Changing an antibody Fv against a DUF2383 domain-containing protein

Our target was a DUF2383 domain-containing protein, with this sequence: MDKNEALIQEVYKNTKMGGDSIIDLIDRANDPKFRSEMTSELESYRRFSEEASRRLQERGLKPTELTATAKMGAKLGMAFNTLLDTTTSHLAELMINGATMGIIDLEKKLNDGTYSCDAKNLAEDVLKFEKSTVERLGEFL

We started from this Fv, its heavy chain (HC) and light chain (LC) each numbered sequentially: VH: QVQLVQSGAEVKKPGASVKVSCKASGYTFTRRSIHWVRQAPGQGLEYMGWIDPNRDETNYAQKFQGRVTMTRDTSISTVYMEVRRLRSDDTAVYYCATTSTLNLVWGQGTLVTVSS VL: DIVMTQSPSSLSASVGDRVTITCRASQNIREYVHWYQHEPGKAPKLLIYAAFILTGGVTSRFSGSGSGTDFTLTISTLQPEDFATYYCLQTVGQINTFGGGTKVDIK

Predicted complex (target, then binder):
Amino acid sequence: MDKNEALIQEVYKNTKMGGDSIIDLIDRANDPKFRSEMTSELESYRRFSEEASRRLQERGLKPTELTATAKMGAKLGMAFNTLLDTTTSHLAELMINGATMGIIDLEKKLNDGTYSCDAKNLAEDVLKFEKSTVERLGEFL
Amino acid sequence: QVQLVQSGAEVKKPGASVKVSCKASGYTFTRRSIHWVRQAPGQGLEYMGWIDPNRDETNYAQKFQGRVTMTRDTSISTVYMEVRRLRSDDTAVYYCATTSTLNLVWGQGTLVTVSS
Amino acid sequence: DIVMTQSPSSLSASVGDRVTITCRASQNIREYVHWYQHEPGKAPKLLIYAAFILTGGVTSRFSGSGSGTDFTLTISTLQPEDFATYYCLQTVGQINTFGGGTKVDIK
């Protein structure tokens, strides 16, 4: 697999996982301002994953779906972390942790190789979005 | 050790109010929510609602909406749960709880008896 | 609020029996159901979370299944320490709700 295609696949997985995590949490959010932030972030994650998917399809590729093990692990983590505590502060903490993991994964991928401007710019746009998400969520802690 | 200590038993008449306290220790009070659960004699556990002491955010089960108020005093790491317009079917042991590890840490319980 | 209808409300069983307890949610709660064991005088103990995941340190005699609205807790071979009251709990809504409980008695 081309390194650029691998980076675009990583962007897809990262942003798809982010969006799916918000879908799992949004029904538990009580605060209207926090729900509005969650909705805005979900829309942004969807736009990024759709863009990544489109670029893969233009290259004759399909987005790599998360493995059954990875999907199960994410569901388990979410269910465990929300056993009783679905307060705004706790949900914000979960979202910050998820965004931070996404930042780390993308930074490691970008540092692991040299990429075309197009692929790198997409990944860096996601990084900017995730970093700003961490900052905006801070007020809900 | 995470610990929740509740106020003592109370006897009330129908129509009165009761306010139960729950003092937390062994953790940073504002980092964990406090949940209220009651158990009527011979009945199962009934979830009442929660308070986030950091944001003073509350949420109540529909059955208790309008009759229950939860407040907190962060200076003494204490939450309060008040039930107004008591009825005989409000007779129960009332528990505060918080999370620790994979389970609940429970207060010792407060028996509230409502009798005419 | 999401209603959890738990059945049976009580049952009598012998050591060695297979025990099955069910909960039905009033709406789709995906896998966000958790099973607790409650012995008088003790804190409730989490057995199963996310419908089917065994909590660390819990014996494999306990298993859970289900998704959506219908969920089952199974005790494969009942032991003396398993006589207790069992509760399902949902954590999808903004307010958690317990099932009514199932008391498992000797005999």

All structures and binding effects here were predicted by computer, and none was measured.

In round one, the change was LC V92G, in CDR-L3, and it came out far ahead in the prediction. Valine had only grazed the target's Asp27 and Arg28, and glycine did the same. Nearby, however, LC Arg30 traded a hydrogen bond to the backbone of target Asp24 for a salt bridge with that residue, and no longer sat close to the like charge of Arg28. Removing the branched side chain may have let the loops settle more comfortably. This became the baseline.

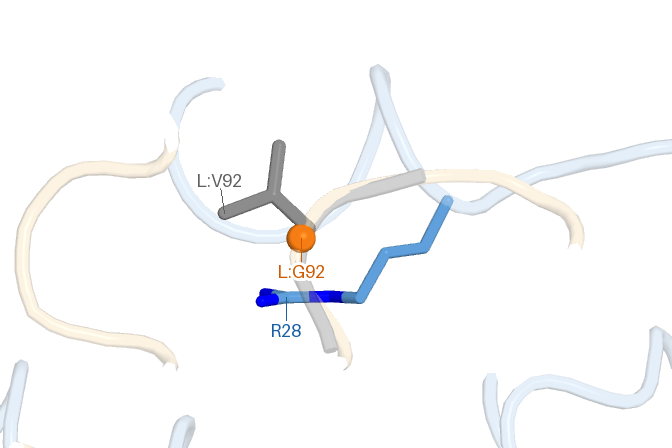
LC V92G beside target Arg28, with the old side chain in gray, the new one in orange and target residues in blue. Throughout, dashed lines are the polar contacts of just the one model drawn; the text goes by what most predictions agree on, which may be fewer bonds.

Round two paired HC H35Y with HC L102P, and predicted binding was reduced. HC His35, in CDR-H1, had packed against target Leu84, and HC Leu102, in CDR-H3, against Phe80. Their replacements hardly reached those residues, and LC Gln94 also stopped packing on target Arg28. Loosening two hydrophobic contacts probably hurt, though we could not divide the blame. We kept the baseline.

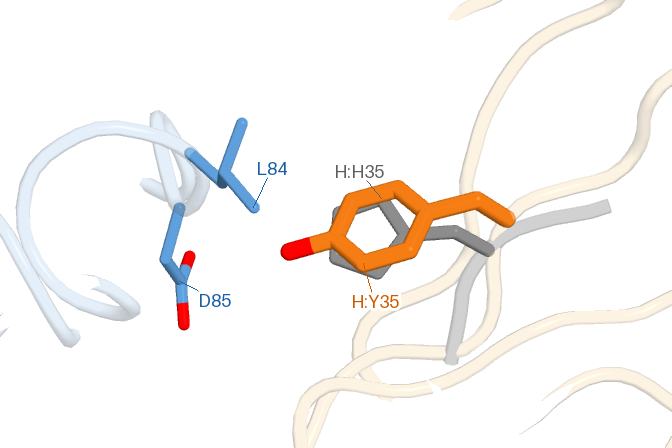
HC H35Y with target Leu84 and Asp85.

Round three combined HC D52F and LC N96Y, a pair that came out far behind in the prediction. HC Asp52 had rested against target Thr87, and LC Asn96 had hydrogen-bonded to the backbone of Leu84. With aromatic rings at both positions, no reliable binding pose emerged, so there were no new contacts to inspect. Crowding was possible, but neither change could be singled out, and both were dropped.

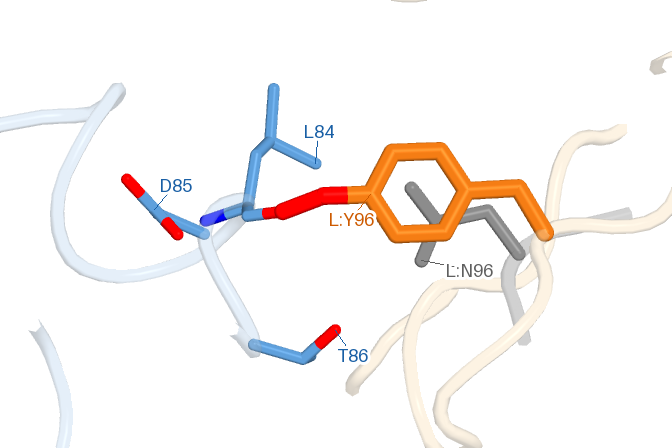
LC N96Y with target Leu84, Asp85 and Thr86.

In round four we tried LC G92N, which was predicted to bind more weakly. Asparagine, like glycine and valine before it, merely brushed target Asp27 and Arg28. Contacts therefore did not explain the ranking. Since glycine had bettered both a hydrophobic and a polar residue, this position seemed to favor backbone freedom or an absence of bulk. Glycine stayed.

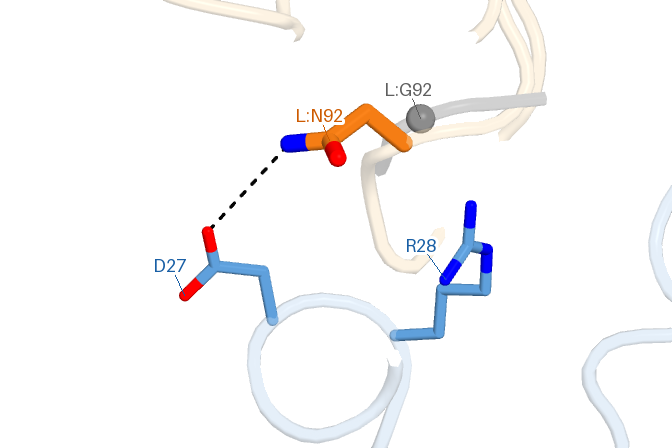
LC G92N beside target Asp27 and Arg28.

Round five brought HC D56G together with LC Q94S, and predicted binding improved. HC position 56, in CDR-H2, had no lasting contact with the target in either form. LC Gln94 had lain across target Arg28, Ala29 and Asn30, bonding to the backbone of Ala29. The smaller serine still packed on Asn30, while its backbone hydrogen-bonded to the backbone of Asp27 and to Thr86. LC Tyr32 also gained packing on target Asp24. A closer fit of CDR-L3 was a plausible reason, although the glycine could have helped indirectly. Both changes entered the baseline.

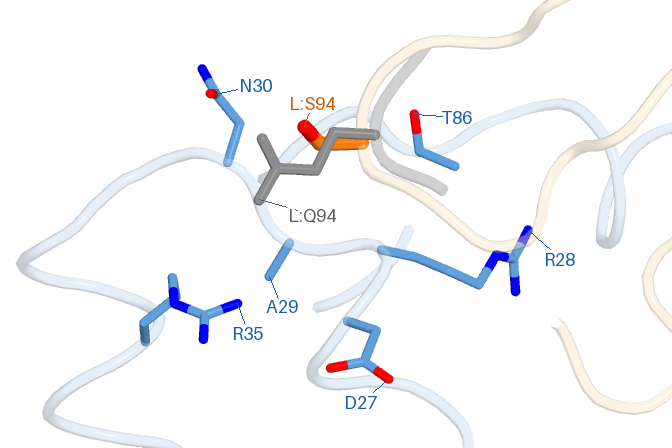
LC Q94S among target Asp27, Arg28, Ala29, Asn30 and Thr86.

With HC T101I in round six, predicted binding was essentially unchanged. This CDR-H3 threonine had skimmed target Ala79, Phe80 and Asn81, whereas isoleucine made a backbone-to-backbone hydrogen bond with Phe80. HC Asn59 gained a hydrogen bond to target Asn30, but LC Glu31 came close to the like charge of Asp24. The gains and the repulsion may have cancelled, and we did not keep the change.

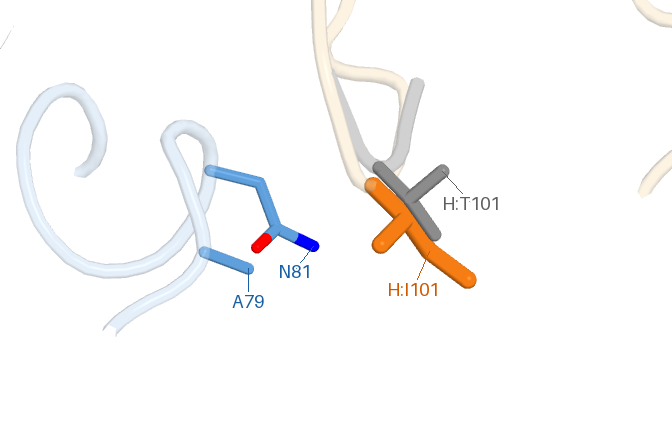
HC T101I near target Ala79 and Asn81.

Round seven made three changes, HC D52A, LC R30L and LC G93E, and the design was predicted to bind much more weakly. The alanine still packed on target Thr87, and the glutamate, like the glycine it replaced, made only glancing contacts. In CDR-L1, leucine kept the packing on target Asp24 but could not reproduce the arginine's hydrogen bond to the backbone of Ile23. LC Tyr32 lost its hold on Asp24 too, and HC Glu57 approached the like charge of target Asp31. Less positive and more negative charge near the acidic Asp24 and Asp27 may have contributed. New polar contacts from HC Arg31 and Asn54 did not compensate, and the baseline stood.

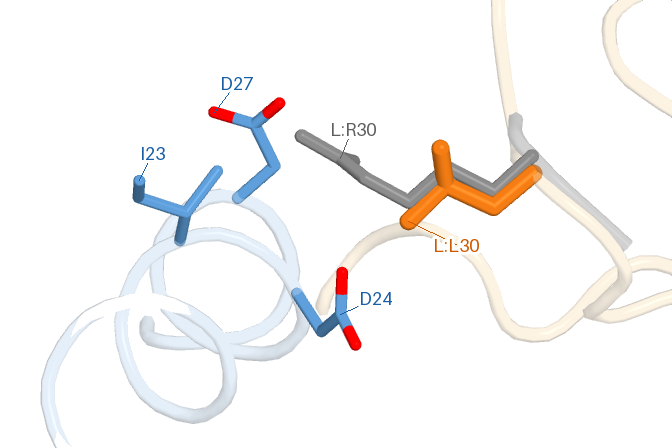
LC R30L facing target Ile23, Asp24 and Asp27.

In round eight, HC E57D, HC N103A and LC R30Y together fell far behind in the prediction. HC Glu57 had hydrogen-bonded to both the backbone and the side chain of target Thr88, which the shorter aspartate scarcely reached. HC position 103 only grazed Phe80 either way. The new LC tyrosine packed on target Ile23 and Asp24 but lacked the arginine's backbone bond. LC Tyr32 again lost its bond to Asp24, and HC His35 and LC His34 lost packing on Leu84 and Phe80, respectively. Added packing apparently could not replace what was lost, and we discarded all three.

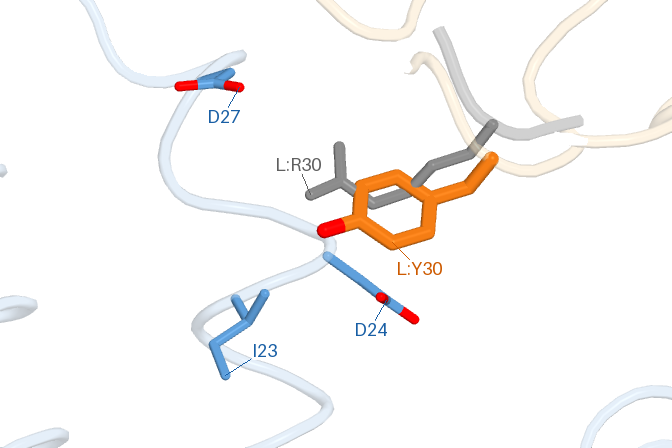
LC R30Y facing target Ile23, Asp24 and Asp27.

Round nine tested LC I53L, in CDR-L2, and the prediction came out about level. Isoleucine had packed on target Leu76, while leucine held no consistent contact. Losing that touch at so little cost suggested it was peripheral. The baseline kept isoleucine.

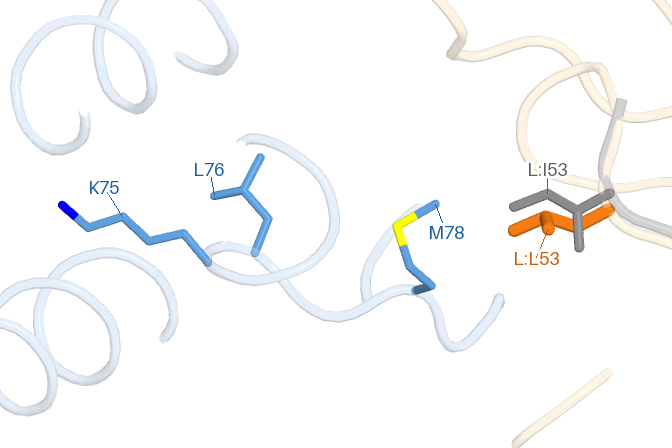
LC I53L near target Lys75, Leu76 and Met78.

For round ten we had HC S100N, HC L104K and LC G93L, which reduced predicted binding. HC position 100 lost a faint contact with target Asn81, while the LC leucine gained packing on Asp27. HC Leu104 had packed on target Phe80 and Leu84, but lysine barely met Leu84. HC His35 also let go of Leu84, and HC Trp50 lost a hydrogen bond to Thr86, although HC Asn59 gained one to Asn30. A charge against that hydrophobic patch was the likeliest culprit, but it was not tested alone. None of these went forward.

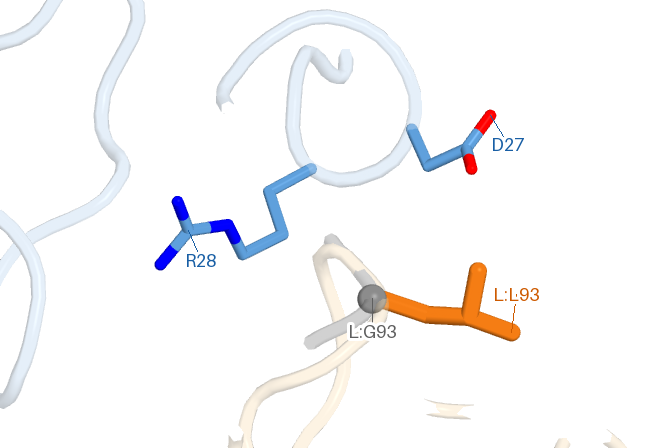
LC G93L beside target Asp27 and Arg28.

Round eleven, LC L89G, came out behind in the prediction. This leucine at the base of CDR-L3 had only light contact with target Leu84, yet its removal had wide effects. HC Trp50 lost its bond to target Thr86, HC Thr99 its packing on Asn81, and LC Arg30 its bond to Ile23. New contacts from HC Arg31, Ser33 and Trp50 did not make up the difference. The leucine probably supported the shape of the binding site, and we retained it.

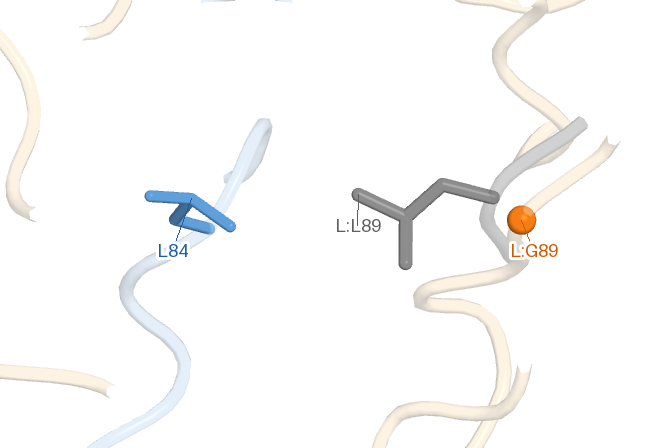
LC L89G near target Leu84.

In round twelve, HC S33K was predicted to bind far more weakly. The small CDR-H1 serine had hydrogen-bonded to target Asp85. You might expect lysine to form a salt bridge there, but no trustworthy pose was found. Most likely there was too little room for such a long side chain. Serine remained.

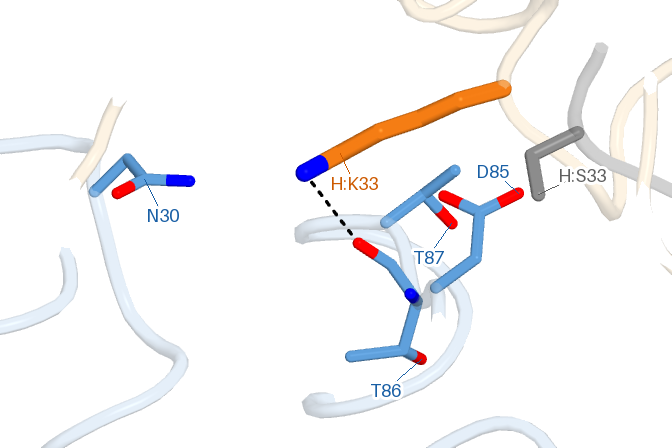
HC S33K with target Asn30, Asp85, Thr86 and Thr87.

Round thirteen's change, LC Y32V, sharply reduced predicted binding. The CDR-L1 tyrosine had hydrogen-bonded to target Asp24 and packed on Asp24, Arg28 and Leu83. Valine kept only the Arg28 contact. LC Arg30 also lost its bond to Ile23, and LC Tyr49 its packing on Leu83. The broad ring and its hydroxyl seemed to tie the target's polar and hydrophobic surfaces together, so tyrosine stayed in the baseline.

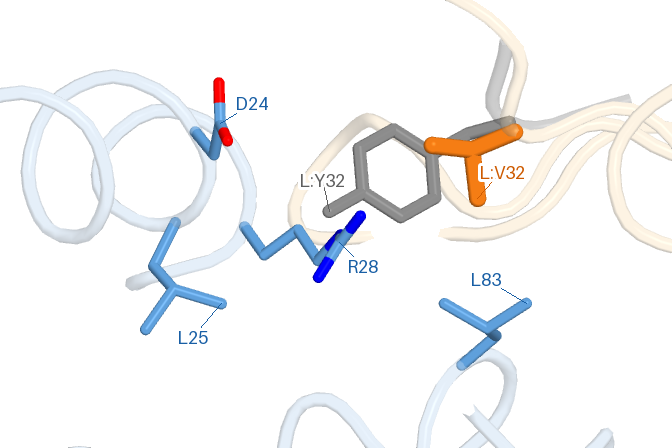
LC Y32V among target Asp24, Leu25, Arg28 and Leu83.

Round fourteen combined LC T91S, G93R and N96F, all in CDR-L3, and the design was predicted to bind more tightly. Serine kept the threonine's hydrogen bonds to target Arg28 and the backbone of Leu83, but gave up packing on Leu84. Phenylalanine packed on Leu84 and Thr86, where asparagine by now made little contact. Arginine packed on Asp27, without a salt bridge. HC His35 switched from packing on Leu84 to bonding with its backbone, and HC Asn59 gained a bond to Asn30, while HC Ser33 lost its bond to Asp85 and LC His34 its packing on Phe80.

The smaller serine may have made room for the ring, though no change was isolated. Clearly an aromatic residue could fit at LC position 96, despite round three, where tyrosine had different companions. All three joined the baseline.

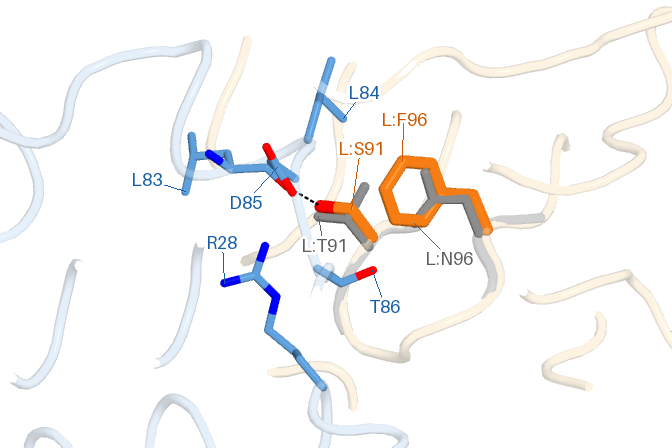
LC T91S and N96F with target Arg28, Leu83, Leu84, Asp85 and Thr86.

In round fifteen, HC E57T left the design behind in the prediction. Glutamate's two hydrogen bonds to target Thr88 vanished, threonine found no stable contact, and LC Tyr32 lost packing on Asp24. Together with the aspartate in round eight, this suggested that the position needed glutamate's reach. We kept glutamate.

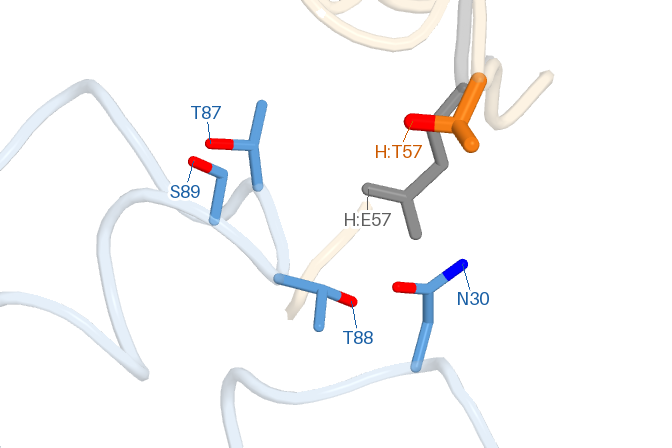
HC E57T near target Asn30, Thr87, Thr88 and Ser89.

Round sixteen paired HC N54K with HC T99A, and predicted binding hardly moved. The lysine, like the asparagine, stayed at the fringe near target Leu141, and alanine preserved the threonine's packing on Asn81 and Leu84. HC Arg55 gained a bond to the backbone of target Phe140. The main contacts survived, which probably explained the tie, and the baseline was left as it was.

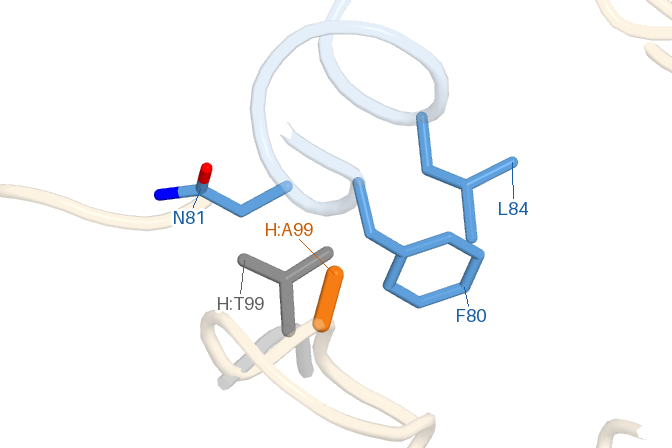
HC T99A with target Phe80, Asn81 and Leu84.

The best design was thus the one from round fourteen, carrying HC D56G and LC T91S, V92G, G93R, Q94S and N96F. It had a confidently modelled interface and was predicted to bind far more tightly than the starting Fv.

Here is its sequence: VH: QVQLVQSGAEVKKPGASVKVSCKASGYTFTRRSIHWVRQAPGQGLEYMGWIDPNRGETNYAQKFQGRVTMTRDTSISTVYMEVRRLRSDDTAVYYCATTSTLNLVWGQGTLVTVSS VL: DIVMTQSPSSLSASVGDRVTITCRASQNIREYVHWYQHEPGKAPKLLIYAAFILTGGVTSRFSGSGSGTDFTLTISTLQPEDFATYYCLQSGRSIFTFGGGTKVDIK

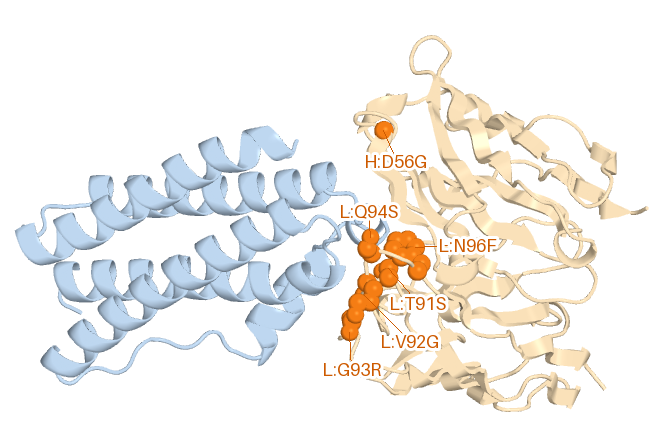
The whole final complex, with the target in pale blue, the binder in pale orange and side chains that differ from the start as orange spheres.

So what did this target want? The predictions favored hydrophobic cover for its Phe80, Leu83 and Leu84, supplied by HC Leu104 and LC Leu46, Tyr49 and Phe96, with HC His35 bonding to the Leu84 backbone and LC Leu89 in support. Around target Asp24 and Arg28, they favored a hydrogen-bonding aromatic, LC Tyr32, and apparently a long positive side chain, LC Arg30, although that arginine was only ever replaced alongside other changes. At target Thr88, they favored a long hydrogen-bond acceptor, HC Glu57.

In CDR-L3, the predictions favored glycine at LC position 92 and, as parts of combinations, small serines at 91 and 94 and arginine at 93. They argued against a long side chain at HC position 33, shortening HC Glu57, trimming LC Tyr32 or Leu89 and, less certainly, putting a charge against the hydrophobic patch.